User: The target is an anti-sigma-factor antagonist from Acidothermus, possibly just one domain of it.

Its sequence is: MTTMTADSLGSVSTTVLADGIVVRLGGSLDAASLPELRAALLTERPEGRDDVLVDASRVTEVHERALAILVAAVSWAEQTGGRLQFAAMSPALAETARYFAVHDLLPLLPGPGGRAERAALTVAGDGC

The starting nanobody is: QVQLVETGGGLVQAGGSLRLSCVASGGNVIIVTMGWFRQAPGKERDFVAGIGWKSGETYYQDSVKGRFTISRDNAKNTVYLQMNSLKPEDTAVYYCKADFISLDDEPYFVDVWGRGTLVTVSS

Where is the site?

Model: It is a mostly helical surface, including target Arg38 and parts of Glu64 to Ser75 and Phe100 to Leu105. Numbering is sequential along each chain, with no antibody scheme. All structures and outcomes here are computed predictions, not laboratory measurements.

User: Each variant alters the incumbent, the best nanobody so far. What about isoleucine 30 to methionine with phenylalanine 109 to serine?

Model: Ile30 in CDR1 touches target Val71, Ala72 and Ser75, while Phe109 in CDR3 sits among target Glu64, Leu67, Ala68, Phe100 and Val102. The variant ranks far lower and has no reliable pose. Lost hydrophobic packing is plausible, but this pair cannot apportion blame.

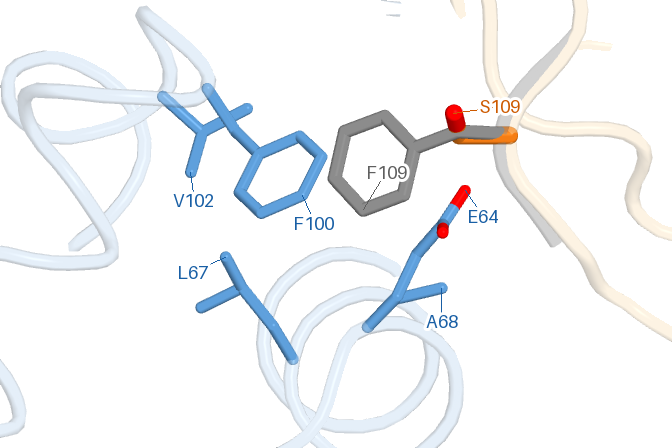
Phenylalanine 109 to serine is overlaid on the earlier pose near target Leu67 and Phe100, with the old side chain gray, the new orange and target residues blue. Each close-up shows one of several predicted models, with close polar atoms joined by dashes; a bond that most other predictions lack is treated as absent in the text.

User: And glutamate 106 to aspartate?

Model: Glu106 in CDR3 rests against target Arg38, forming a salt bridge. This ranks higher and becomes the incumbent. Asp106 keeps both interactions, so the contacts leave the gain unexplained, though a shorter chain may hold the charge more steadily.

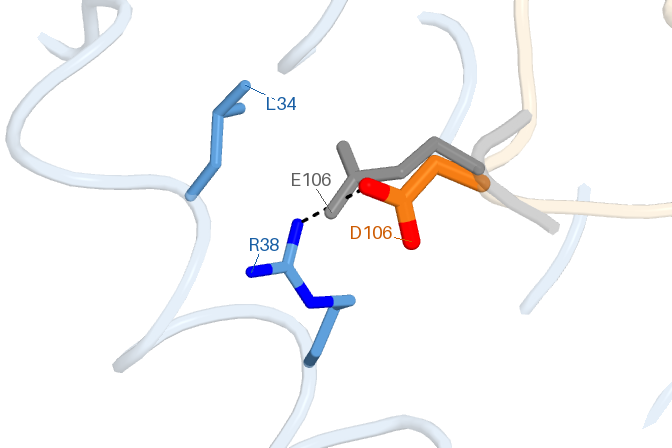
Glutamate 106 to aspartate appears with target Leu34 and Arg38.

User: Isoleucine 30 to threonine with proline 107 to glycine?

Model: Ile30 now touches target Val71 and Ser75, and Pro107 in CDR3 meets target Leu42, Ala68, Ile69 and Ala72. The pair ranks much lower. No dependable pose emerges, perhaps because both substitutions remove nonpolar surface and glycine loosens the loop.

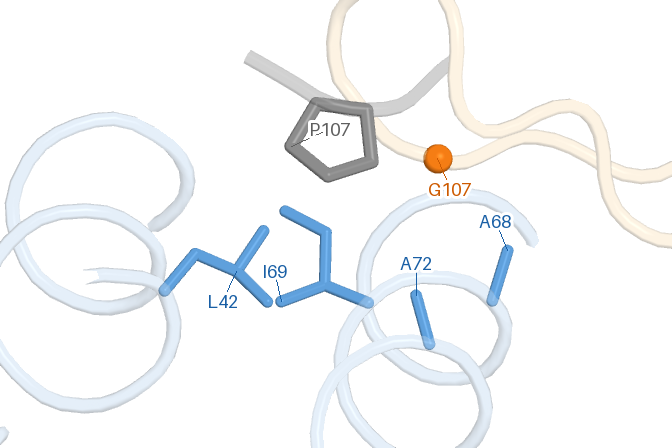
Proline 107 to glycine appears with target Leu42, Ala68, Ile69 and Ala72.

User: What does lysine 54 to tyrosine do?

Model: Lys54 in CDR2 leans on target Leu105. The variant ranks lower. Tyr54 keeps that contact, so the cost may lie in losing a positive charge near target Asp104.

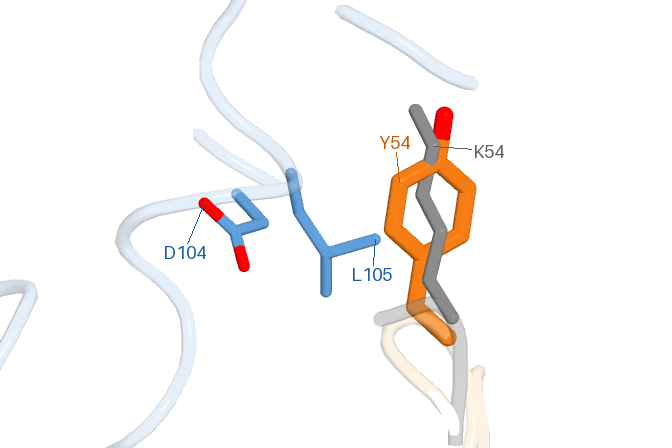
Lysine 54 to tyrosine is shown beside target Asp104 and Leu105.

User: And leucine 103 to tyrosine?

Model: Leu103 in CDR3 contacts target Ala72. Tyrosine ranks lower here. It only grazes target Gln79, although binder Val32 gains contact with target Leu105. The ring is probably too bulky for leucine's place.

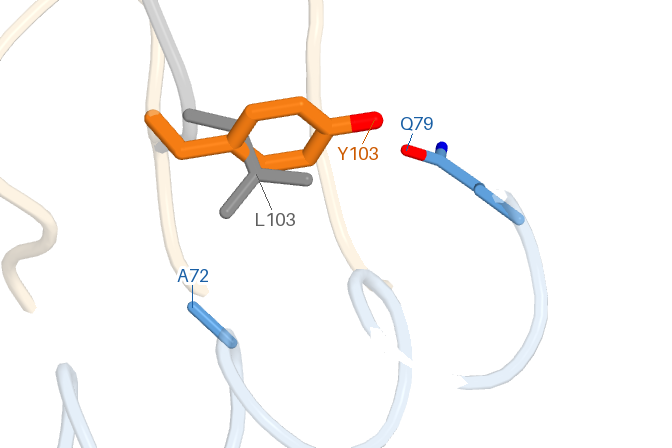
Leucine 103 to tyrosine is shown with target Ala72 and Gln79.

User: Serine 55 to arginine with phenylalanine 109 to methionine?

Model: Ser55 in CDR2 hydrogen-bonds to target Asp104, and Phe109 occupies its largely hydrophobic pocket. This ranks far below the incumbent. Arg55 makes a salt bridge to Asp104 and Met109 keeps the ring's neighbours, but the pose shifts. Either substitution might spoil the fit despite these reasonable contacts.

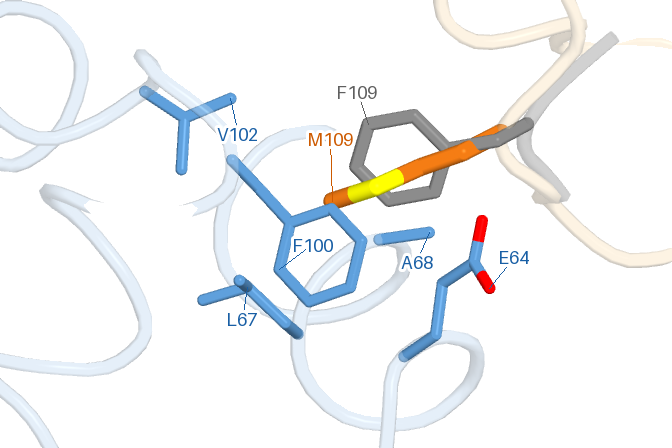
Phenylalanine 109 to methionine appears among target Leu67, Phe100 and Val102.

User: What about phenylalanine 109 to serine alone?

Model: The ring spans target Leu67 and Ala68 on one helix and target Phe100 and Val102 nearby. The variant ranks far lower, with no trustworthy placement. This substitution suffices to do the damage, probably because small, polar serine leaves the pocket empty.

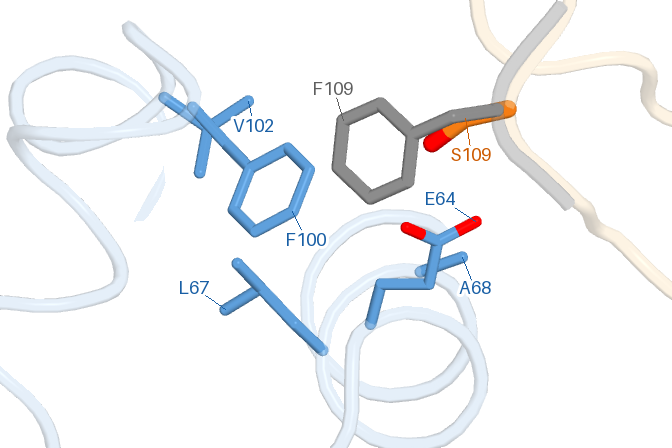
Phenylalanine 109 to serine is overlaid on the earlier pose near target Ala68 and Val102.

User: And phenylalanine 109 to isoleucine?

Model: This replaces the same ring in the same pocket. It also ranks far lower and cannot be placed confidently. Hydrophobicity alone seems insufficient, as a branched chain lacks the ring's reach and flatness.

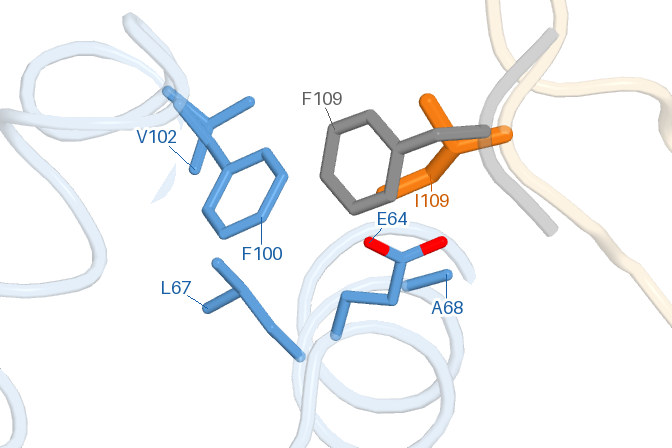
Phenylalanine 109 to isoleucine is overlaid on the earlier pose near target Leu67 and Phe100.

User: Glutamate 57 to aspartate with isoleucine 101 to asparagine?

Model: Glu57 in CDR2 just brushes target His103, while Ile101 in CDR3 lies against target Ala68 and Val71. Together the substitutions rank much lower, leaving the pose uncertain. A polar amide on that nonpolar patch is the likelier cause, though it is not isolated.

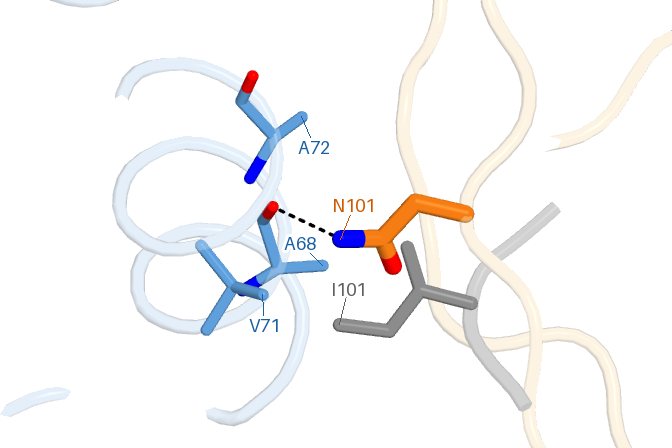
Isoleucine 101 to asparagine appears with target Ala68, Val71 and Ala72.

User: How about lysine 54 to threonine with proline 107 to leucine?

Model: Lys54 touches target Leu105, and Pro107 nestles by target Leu42 and Ile69. The ranking is far lower, and no convincing pose forms. Lost charge, an altered loop shape or both could be responsible.

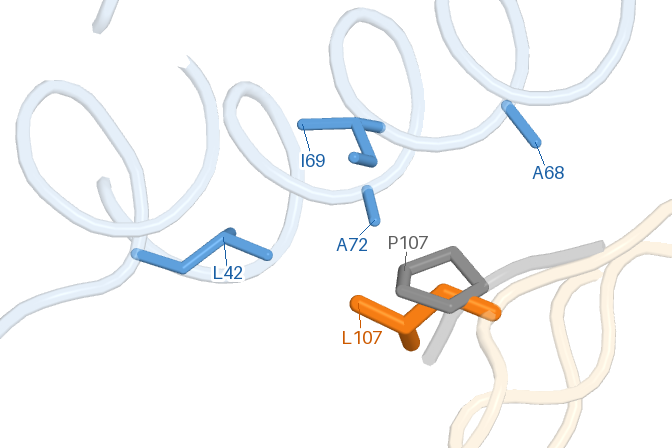
Proline 107 to leucine is overlaid on the earlier pose near target Leu42 and Ile69.

User: Phenylalanine 109 to tyrosine?

Model: Phe109 contacts target Glu64, Leu67, Ala68, Phe100 and Val102. With just a hydroxyl added, the variant ranks far lower. Tyr109 loses Leu67 and keeps the rest, suggesting that the pocket accommodates a polar tip poorly.

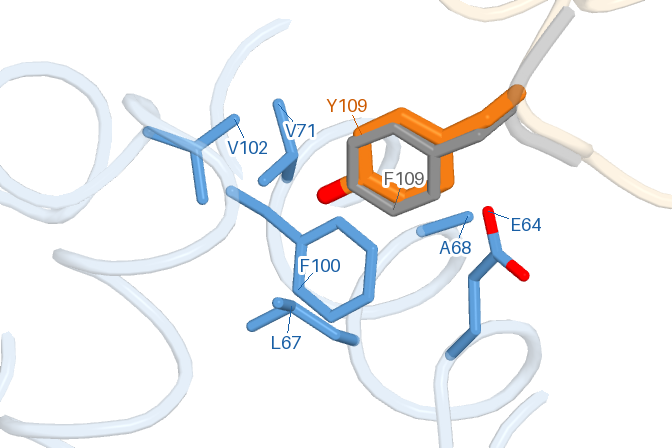
Phenylalanine 109 to tyrosine is shown among target Leu67, Val71 and Phe100.

User: What does proline 107 to isoleucine do?

Model: Pro107 meets target Leu42, Ala68, Ile69 and Ala72. The variant ranks about level, so the incumbent stays. Ile107 trades Leu42 for target Arg38, against which binder Asp106 stops packing. Another nonpolar side chain can apparently serve here.

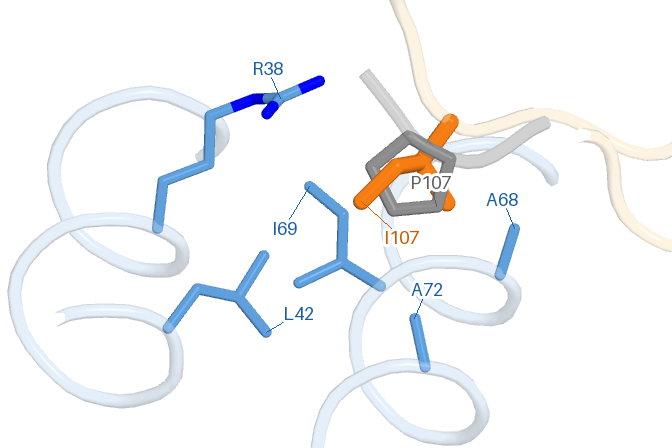
Proline 107 to isoleucine appears with target Arg38, Leu42 and Ile69.

User: Tyrosine 108 to histidine with phenylalanine 109 to isoleucine?

Model: Tyr108 in CDR3 lies along target Arg65, and Phe109 fills its pocket. This pair ranks far lower. His108 retains Arg65, but Ile109 reaches only target Glu64 and Phe100. Since Ile109 is damaging alone, poor pocket filling could explain the drop.

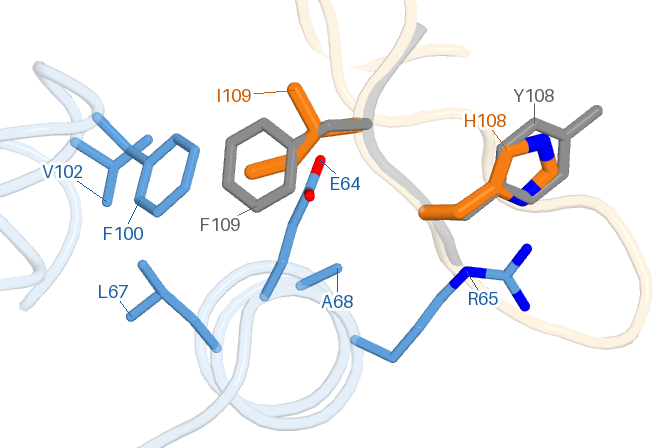
Tyrosine 108 to histidine and phenylalanine 109 to isoleucine appear with target Glu64, Arg65 and Phe100.

User: Glycine 52 to leucine with isoleucine 101 to valine?

Model: Gly52 in CDR2 has no consistent target contact, and Ile101 touches target Ala68 and Val71. The variant ranks higher, and both substitutions carry forward. Val101 keeps those partners, while Leu52 skims target Ala101, His103 and Asp104. Added surface or an easier fit may help, but neither substitution can take sole credit.

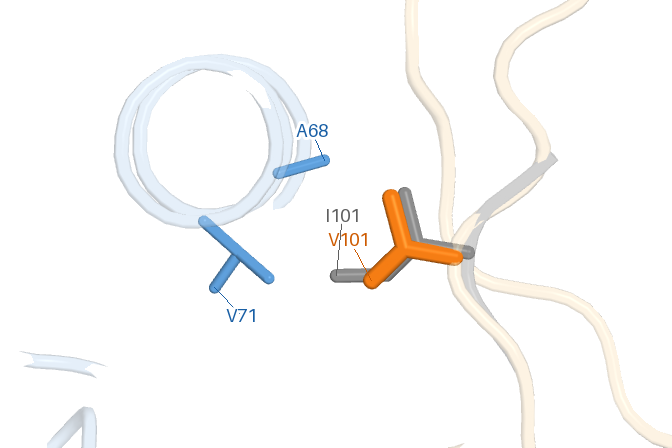
Isoleucine 101 to valine is shown against target Ala68 and Val71.

User: Leucine 103 to glutamate with phenylalanine 109 to threonine?

Model: Leu103 covers target Ala72, and Phe109 sits by target Leu67 and Phe100. The result ranks far below the new incumbent, without a reliable pose. Both substitutions bring polar groups to nonpolar surfaces, a likely mismatch.

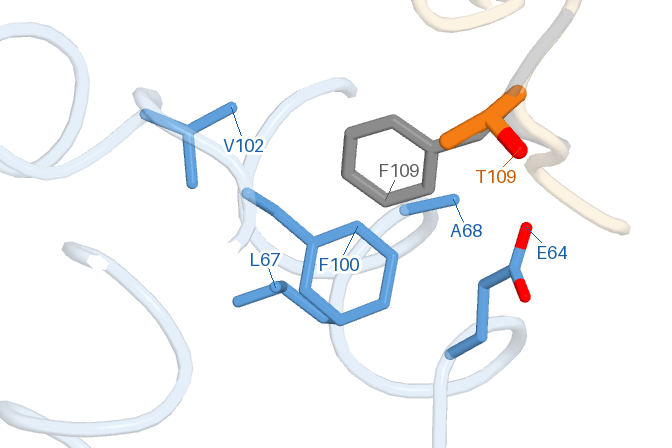
Phenylalanine 109 to threonine is overlaid on the earlier pose near target Leu67 and Phe100.

User: And lysine 54 to aspartate with proline 107 to isoleucine?

Model: Lys54 contacts target Leu105, and Pro107 the patch around target Leu42 and Ile69. This ranks lower. Asp54 keeps Leu105, while Ile107 loses Leu42. Because Ile107 is roughly neutral in the previous incumbent, suspicion falls on placing an acid near target Asp104.

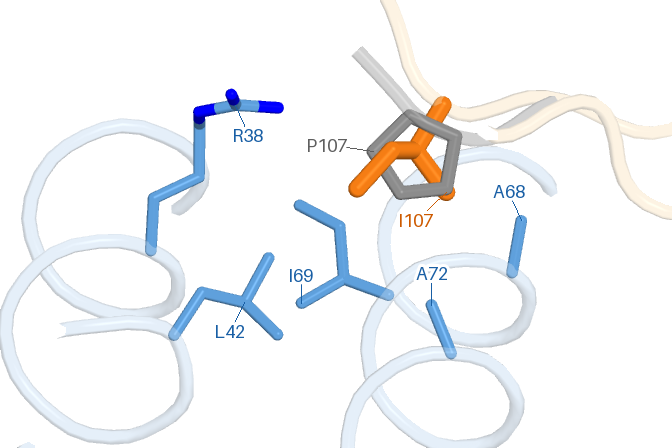
Proline 107 to isoleucine is shown with target Leu42, Ala68 and Ile69.

User: What about aspartate 99 to threonine?

Model: Asp99 in CDR3 makes no persistent target contact. The variant ranks higher and becomes the incumbent. Thr99 makes none either, so direct contacts offer no explanation, though an effect on loop shape is possible.

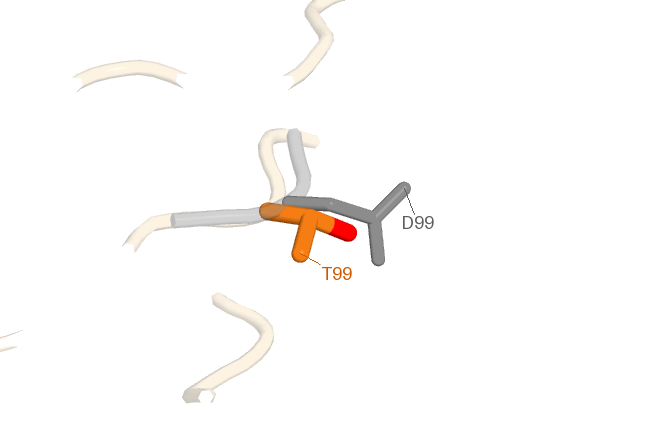
Aspartate 99 to threonine is shown with no target residue close enough to draw.

User: Which design is best overall?

Model: The best is: QVQLVETGGGLVQAGGSLRLSCVASGGNVIIVTMGWFRQAPGKERDFVAGILWKSGETYYQDSVKGRFTISRDNAKNTVYLQMNSLKPEDTAVYYCKATFVSLDDDPYFVDVWGRGTLVTVSS

It ranks far higher than the start and carries glycine 52 to leucine, aspartate 99 to threonine, isoleucine 101 to valine and glutamate 106 to aspartate.

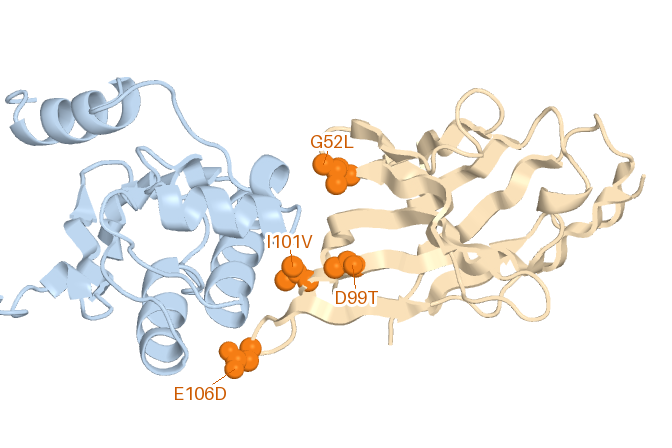
The whole complex shows the target pale blue, the binder pale orange and the substituted side chains as orange spheres.

User: What does this target want from a binder?

Model: Above all, the predictions favor binder Phe109 in the pocket lined by target Leu67, Ala68, Phe100 and Val102. Every variant replacing it ranks far lower, even with tyrosine. They also favor modestly sized nonpolar side chains at binder positions 30, 101, 103 and 107, along the target helix from Ala68 to Ser75.

Around that core, the best model has binder Asp106 forming salt bridges with target Arg38 and Arg65, and binder Lys54 and Ser55 beside target Asp104. Binder Val32 and Tyr108 add packing, though neither is tested alone.

The predictions argue against polar groups on the hydrophobic patch, a bulky ring at binder position 103 and giving up the lysine at binder position 54.